# Fitting a minibinder to a YdhG-like protein

The surface that this binder covers combines the side of a helix, several strands bearing aromatic and polar side chains, and loops rich in glycine and lysine. It belongs to the target, a YdhG-like domain-containing protein from Chloroflexota.

Target sequence: MNTDVQRFFDAVPEASKSYFNQMHVLVMELYPEATSAISYGIPIYKAKSGWVGLGFWKDGVSIYTNGPGHLAEFRALHPKVKGGKGSLNFKNSEPLPLADLKLIIVHAIEHPKDV

Starting minibinder, 91 residues: GIEVEIEVTAESADYLILSVRVSNLELDDENELLDGELIDNKTGSVLEIILNPIDEENTYETSVYVPKSNKITDSVTLRVDGKDVEAKIKR

In silico complex, binder last:
């Protein structure tokens, strides 16, 4: 693992470490060949021709992509989850929907131009 | 107006983690990826960051990894949505 990415992981607040690690493990299970590095101040995972980013905020964890097309299926299932055009924020106080996060990760990595 | 609060939430010999909070920022949300730049007012160093909305209206937060080699000091300008907002980094 990239040293800077490991340092980021070590700095994730204790309240968010379980959820952050669960998202990390999901990406690596789906794409064991993925490489990671810090970009935009967060871990970016690249595989095939696509990428996802993982981060944290005061009350939870975040996933990042380069466009709303990657989030469309997830948002249809979870319309109350907040985020930007290509990103979603998850709260530590709520269940993390890992099965549906797979939809985002697979779409972003396998269909990177479908933004 | 727009307010920017930045705090060091983790620190080691080689890096910092900065928590960045932006309040009272109303975005058109027309960009594919909402980017911001932290610009150090003393050194001119630039770090690209991504801003995420949170539940609080017009409020955005992110946590970012900053190598100490980037020479970020204690006074920065956040450039986002074509606007520049000055902030001090709290320890």
């Amino acid at each position: 693992m990239n040293t800077d990415v490991q340092r980021f992981f070590d700095a994730v607040p204790e309240a968010s470490k379980s959820y952050f690690n669960q998202m990390h493990v999901l990406v690596m299970e789906l794409y064991p060949e993925a490489t990671s590095a810090i970009s935009y101040g967060i871990p970016i995972y690249k595989a095939k021709s696509g990428w996802v980013g993982l981060g944290f905020w005061k009350d939870g964890v975040s996933i990042y992509t380069n466009g709303p097309g990657h989030l469309a299926e997830f948002r249809a299932l979870h319309p109350k989850v907040k985020g930007g055009k290509g990103s979603l924020n998850f709260k530590n106080s709520e269940p993390l929907p890992l099965a549906d996060l797979k939809l985002i990760i697979v779409h972003a990595i396998e269909h990177p131009k479908d933004v | 107006g727009i307010e920017v609060e930045i705090e060091v939430t983790a620190e080691s010999a080689d890096y910092l983690i900065l928590s960045v909070r932006v309040s009272n920022l109303e975005l058109d949300d027309e960009n594919e990826l909402l980017d911001g730049e932290l610009i150090d007012n003393k050194t001119g160093s630039v770090l690209e960051i991504i801003l995420n909305p949170i539940d609080e209206e017009n409020t955005y937060e992110t946590s970012v990894y900053v190598p100490k080699s980037n020479k970020i000091t204690d006074s920065v300008t956040l450039r986002v949505d074509g606007k520049d907002v000055e902030a001090k980094i709290k320890r």

At the start, the binder's fourth strand lies against the target's Tyr40, Tyr64 and Asn89, while its fifth strand makes backbone hydrogen bonds with the target's Gly41 and Phe56. The binder's Asp14, Tyr15 and Tyr65 gather around the target's Arg7 on the helix.

All structures and binding outcomes here come from computation, not measurement. Each step edits the baseline, meaning the best design so far, and is compared with it.

## Step 1. Asparagine 52 to threonine

The binder's Asn52, on the fourth strand, hydrogen-bonds to the target's Tyr64, Ser87 and Asn89 and rests against Tyr64 and Asn89. Threonine here is predicted to improve binding, and it enters the baseline.

Thr52 gives up the hydrogen bond to Tyr64 but keeps the other contacts. Nearby, the binder's Ile50 gains a backbone hydrogen bond with the target's Tyr40 and contact with its Ile42. Threonine branches at the beta carbon and favors strands, so it may steady this segment while still offering a hydroxyl to the polar patch.

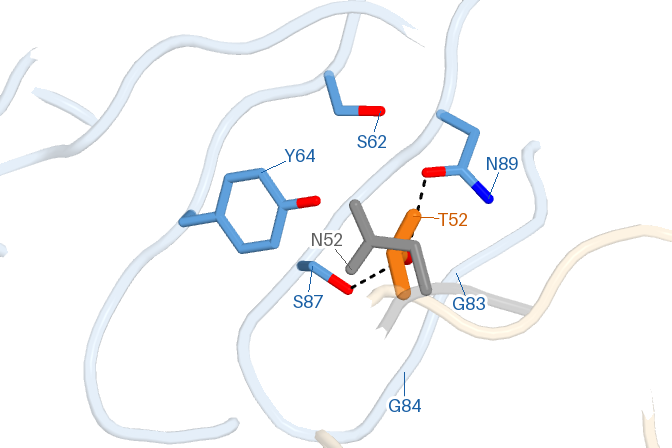
Asparagine 52 (gray) to threonine (orange), with target residues including Tyr64, Ser87 and Asn89 in blue. Dashes in these pictures mark polar contacts in a single prediction; the text goes by what most predictions agree on, which may be fewer bonds.

## Step 2. Serine 63 to threonine

On the binder's fifth strand, Ser63 sits against the target's Phe56 and hydrogen-bonds to that residue's backbone through both its own backbone and its hydroxyl. With threonine, predicted affinity falls sharply, so serine stays.

The variant cannot be placed reliably on the target, leaving no new contacts to inspect. One plausible reading is that the added methyl group crowds a spot where the two backbones approach closely. A side chain that suits strands still needs room.

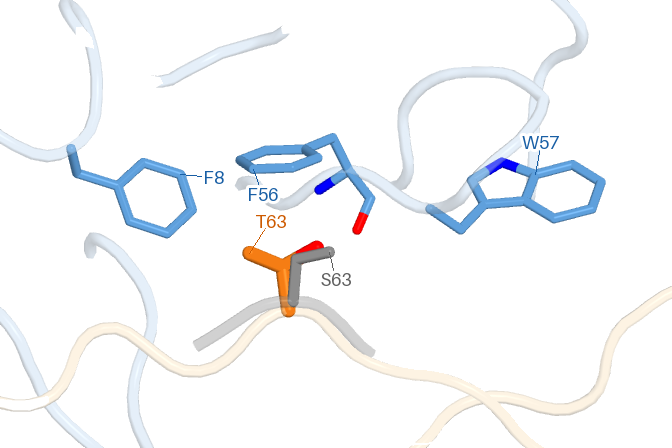
Serine 63 to threonine, overlaid on the baseline's pose beside the target's Phe8, Phe56 and Trp57.

## Step 3. Glutamate 32 to aspartate

Glu32, in a binder loop, only grazes the target's Lys85. Shortening it leaves predicted binding about the same, and the baseline stands. Asp32 keeps the negative charge and the same faint contact, so there is probably little to gain or lose.

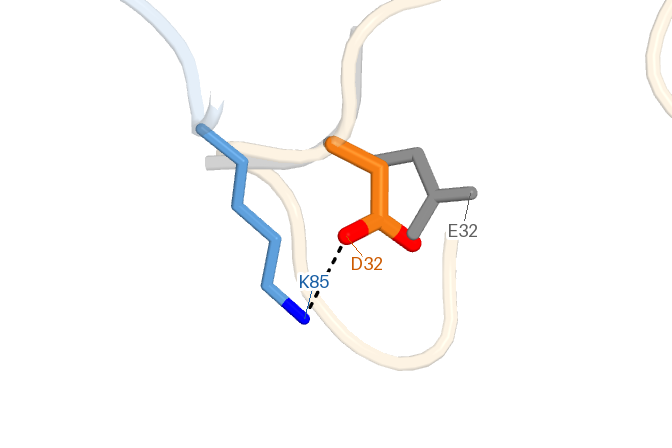
Glutamate 32 to aspartate, near the target's Lys85.

## Step 4. Alanine 10 to glycine

Ala10, on the binder's first strand, makes glancing contact with the target's Ala11. Removing its methyl group is expected to hurt, and the edit is dropped.

Gly10 has no consistent contact with the target. Since the lost contact is so light, the cost may come mostly from glycine's flexibility, which tends to destabilize strands.

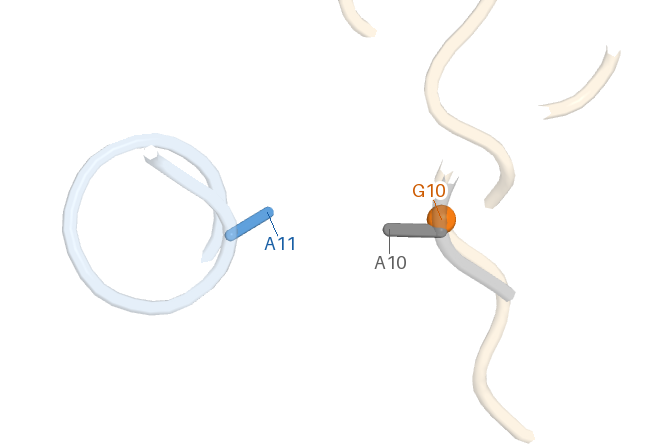
Alanine 10 to glycine, beside the target's Ala11.

## Step 5. Aspartate 55 to tryptophan

From a binder loop, Asp55 forms a salt bridge with the target's Lys91. Tryptophan is predicted to impair binding, so the baseline keeps aspartate.

Trp55 spreads across the target's Trp57, Val81, Lys82 and Lys91, but the salt bridge is gone. The binder's Thr62 also gains a hydrogen bond to the target's Tyr64, and the binder's Glu61 stops resting against the target's Lys58. The broader contact apparently fails to repay the lost charge pairing or the cost of fitting a bulky ring.

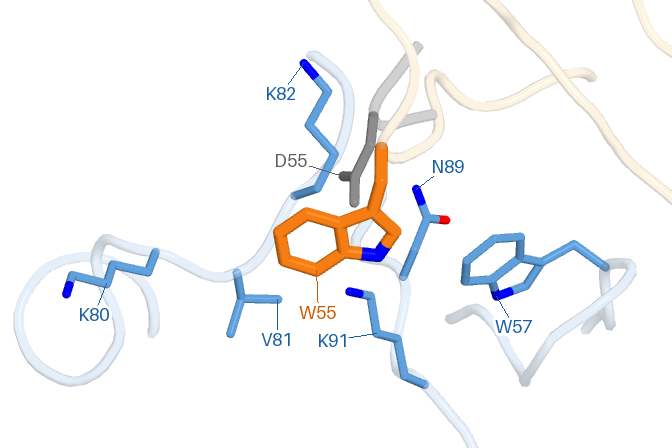
Aspartate 55 to tryptophan, among the target's Trp57, Val81, Lys82 and Lys91.

## Step 6. Aspartate 14 to glutamate

The binder's loop residue Asp14 leans on the target's Arg7 and forms a salt bridge with it. Predicted affinity hardly moves with the longer acid, and the edit is not adopted. Glu14 still touches Arg7 but loses the bridge, suggesting that this particular charge pair contributes little.

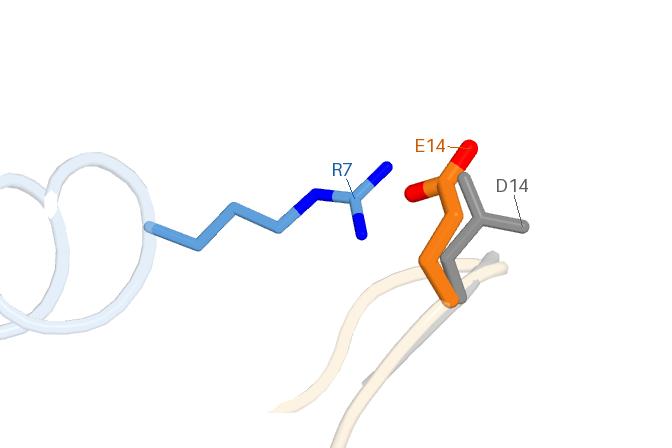
Aspartate 14 to glutamate, next to the target's Arg7.

## Step 7. Aspartate 14 to glutamate and asparagine 31 to proline

The binder's Asp14 pairs with the target's Arg7, while Asn31, in another binder loop, just brushes the target's Lys85. Together the edits are expected to help, and both join the baseline.

Glu14 again touches Arg7 without a salt bridge, and Pro31 remains at the fringe of Lys85. The gains appear on either side of the proline. The binder's Glu30 settles against the target's Lys85, and the binder's Glu32 meets the target's Gly67 and makes a backbone hydrogen bond with its Gly86.

Because Glu14 alone makes no clear difference, proline is the likely source of the gain, though it is not tested alone. Its ring restricts the backbone and may hold the loop in a shape that fits the target.

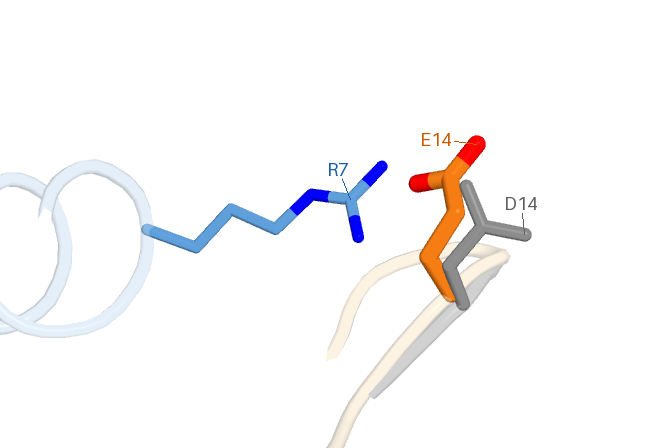
Aspartate 14 to glutamate, shown with the target's Arg7.

## Step 8. Glutamate 32 to aspartate

The binder's Glu32 now touches the target's Gly67 and shares a backbone hydrogen bond with its Gly86. In this setting, aspartate is again predicted to be about neutral, and glutamate remains.

Asp32 preserves both interactions and adds contact with the target's Pro68. A bond between backbones is available to either acid, which may explain the tolerance.

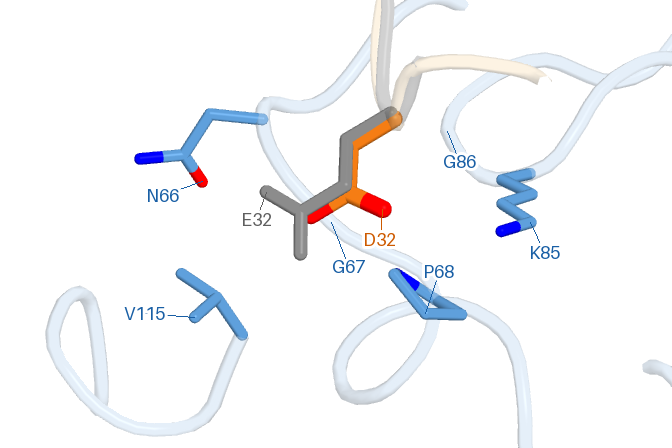
Glutamate 32 to aspartate, beside the target's Gly67, Pro68, Lys85 and Gly86.

## Step 9. Glutamate 30 to aspartate and threonine 52 to glutamine

The binder's Glu30 lies against the target's Lys85 and hydrogen-bonds to it through the loop's backbone. The binder's Thr52 contacts the target's Tyr64 and Asn89, with hydrogen bonds to Ser87 and Asn89. Predicted affinity falls for this pair, and neither edit is kept.

Asp30 retains its contacts. Gln52 hydrogen-bonds to the target's Ser62, Tyr64 and Asn89, but loses the Ser87 bond and the close fit against Asn89. The binder's Asp35 and Ile50 also lose contact with the target's Tyr40 and Ile42, respectively. The longer glutamine may disturb the strand's seating, but the effects of the two edits cannot be separated.

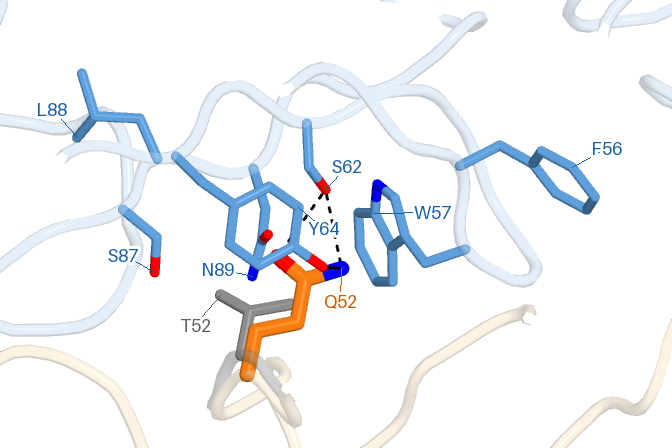
Threonine 52 to glutamine, among the target's Ser62, Tyr64, Ser87 and Asn89.

## Step 10. Leucine 47 to glutamine

Leu47 belongs to the binder's fourth strand but has no lasting contact with the target. The edit has little predicted effect and is set aside.

Gln47 skims the target's Tyr40 and Gly41, while the binder's Val64 loses contact with Gly41. Position 47 seems too peripheral for this change in polarity to matter.

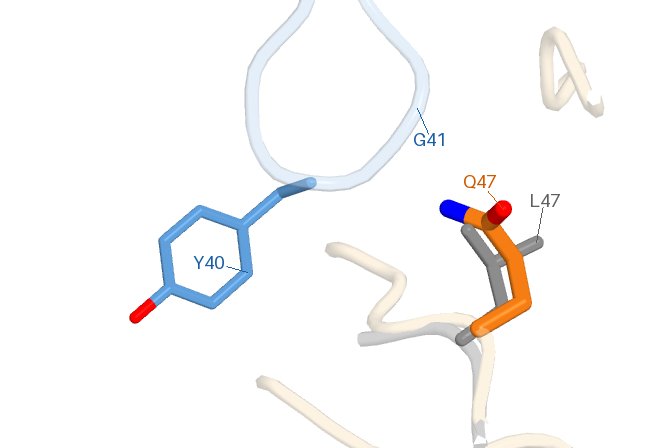
Leucine 47 to glutamine, near the target's Tyr40 and Gly41.

## Step 11. Asparagine 41 to alanine

The binder's Asn41 occupies a loop that does not engage the target. Alanine is expected neither to help nor to hurt, so the baseline is unchanged. Ala41 finds no target partner either, as fits a position outside the interface.

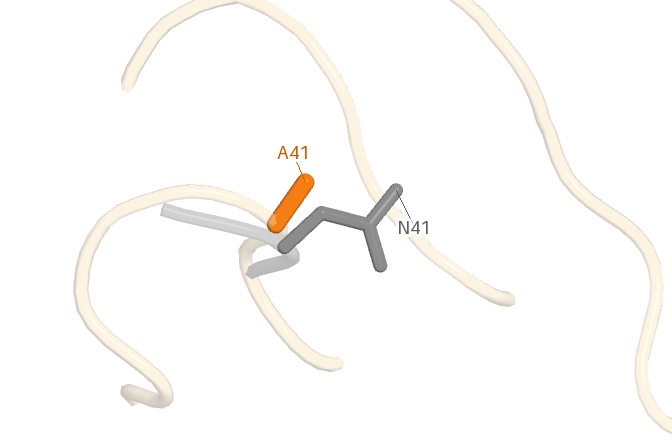
Asparagine 41 to alanine, with no target residue close enough to draw.

## Step 12. Glutamate 30 to proline

The binder's Glu30 meets the target's Lys85 through close contact and a backbone hydrogen bond. With proline, predicted affinity holds roughly level, and Glu30 stays.

Pro30 keeps the hydrogen bond, while the binder's Glu32 takes over the contact with Lys85. That exchange may be why the glutamate side chain is dispensable.

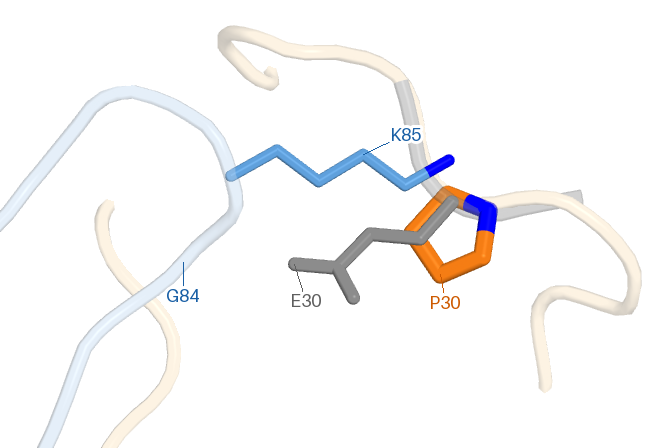
Glutamate 30 to proline, beside the target's Gly84 and Lys85.

## Step 13. Glutamate 32 to aspartate and valine 46 to threonine

The binder's Glu32 engages the target's Gly67 and Gly86, whereas Val46, on the binder's fourth strand, has no regular target partner. Predicted binding is essentially unchanged, and neither edit goes forward.

Asp32 again adds the target's Pro68, Thr46 stays out of contact, and the binder's Asp35 parts from the target's Tyr40. These shifts appear to be minor or to cancel.

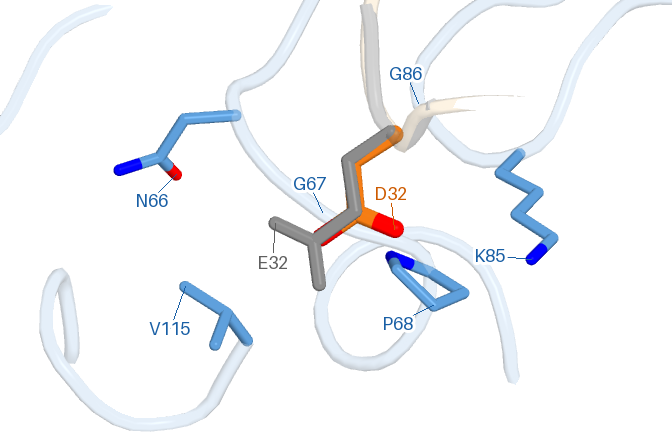
Glutamate 32 to aspartate, with the target's Gly67, Pro68 and Gly86.

## Step 14. Glutamate 48 to leucine and glutamate 61 to tyrosine

Glu48, on the binder's fourth strand, rests against the target's Tyr40. Glu61, on the fifth, hydrogen-bonds to the backbone of the target's Lys58. Replacing both acids makes no clear difference to predicted affinity, and the baseline keeps them.

Leu48 still meets Tyr40, and Tyr61 trades the hydrogen bond for contact with the target's Trp57 and Lys58. The binder's Ile17 reaches the target's Phe8 and Phe56, but the binder's Val64 leaves the target's Gly41. Like charges separate at binder Arg21 and target Lys58, yet approach at binder Asp55 and target Asp59. Gains and losses plausibly balance.

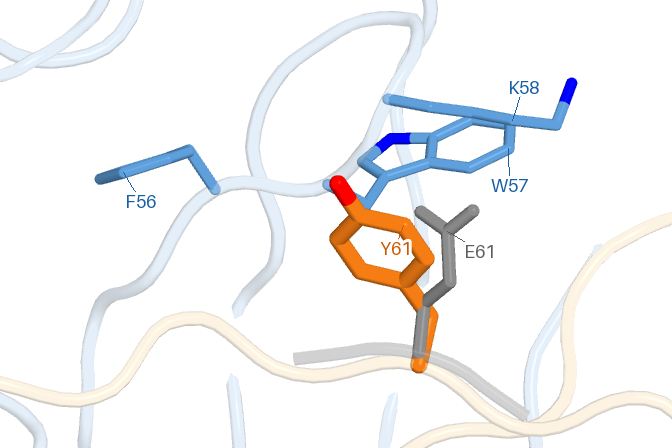
Glutamate 61 to tyrosine, alongside the target's Phe56, Trp57 and Lys58.

## Step 15. Leucine 33 to methionine

The binder's loop residue Leu33 nestles among the target's Trp51, Thr65, Asn66 and Gly86. Methionine is predicted to serve about equally well, so leucine remains.

Met33 keeps Trp51 and Asn66 and reaches the target's Tyr40 instead of Thr65 and Gly86. The binder's Glu48 leaves Tyr40 and gains a backbone hydrogen bond with the target's Gly41. This patch seems able to accommodate either hydrophobic shape.

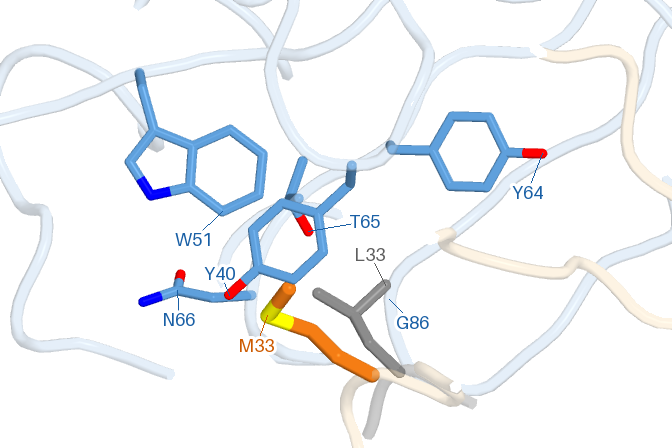
Leucine 33 to methionine, among the target's Tyr40, Trp51, Thr65, Asn66 and Gly86.

## Step 16. Isoleucine 50 to valine and tyrosine 65 to histidine

Ile50, on the binder's fourth strand, fits against the target's Tyr40, Ile42 and Tyr64. Tyr65, on the fifth, contacts the target's Asp4, Arg7, Phe8 and Ile38, hydrogen-bonds to Asp4, and pairs its backbone with the target's Gly41. The combination is predicted to impair binding severely and is discarded.

No dependable bound arrangement emerges, so new contacts cannot explain the result. Both edits shrink side chains in largely hydrophobic surroundings, and histidine lacks tyrosine's hydroxyl. Either edit, or both, could be responsible.

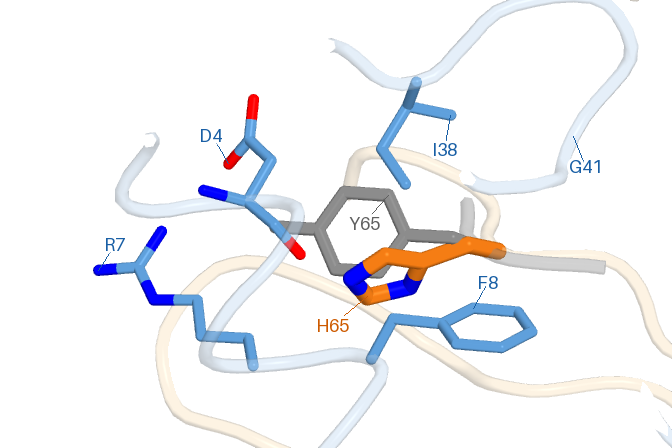
Tyrosine 65 to histidine, overlaid on the baseline's pose with the target's Asp4, Arg7, Phe8, Ile38 and Gly41.

## What this target wants from a binder

The best design is the baseline from step 7, carrying asparagine 52 to threonine, aspartate 14 to glutamate and asparagine 31 to proline. It is predicted to bind far better than the starting design, and its interface is modelled with confidence.

Final sequence: GIEVEIEVTAESAEYLILSVRVSNLELDDEPELLDGELIDNKTGSVLEIILTPIDEENTYETSVYVPKSNKITDSVTLRVDGKDVEAKIKR

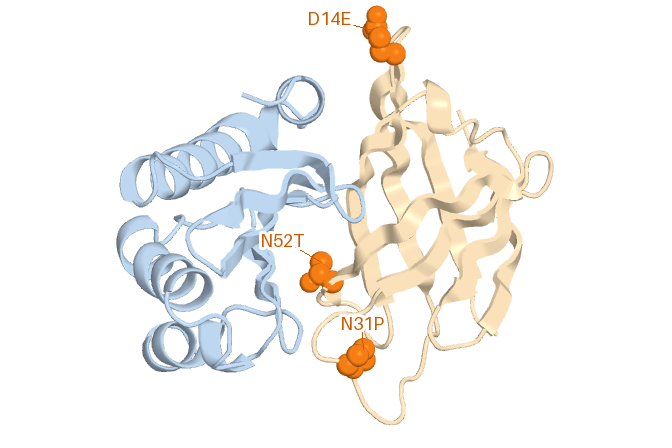
The final complex, with the target pale blue, the binder pale orange and the side chains that differ from the start as orange spheres.

The predictions favor an interface carried by the binder's fourth and fifth strands. At position 52, compact, polar threonine suits the target's Tyr64, Ser87 and Asn89. At 63, small serine is strongly preferred to threonine beside the target's Phe56. The binder's hydrophobic Ile50 and aromatic Tyr65 are best retained, although the evidence concerns them only as a pair.

In the binder's loops, the predictions favor proline at 31, probably for its effect on backbone shape, and aspartate at 55 opposite the target's Lys91. Position 33 accepts leucine or methionine, and positions 14 and 32 accept either acid. The edits at the binder's peripheral positions 41, 46 and 47 offer no clear gain.

The predictions argue against branching at 63, glycine in the strand at 10, a bulky neutral ring at 55, shrinking 50 and 65 together, and combining glutamine at 52 with aspartate at 30. On this surface, close fit and a well-shaped backbone appear to matter more than simply touching more of the target.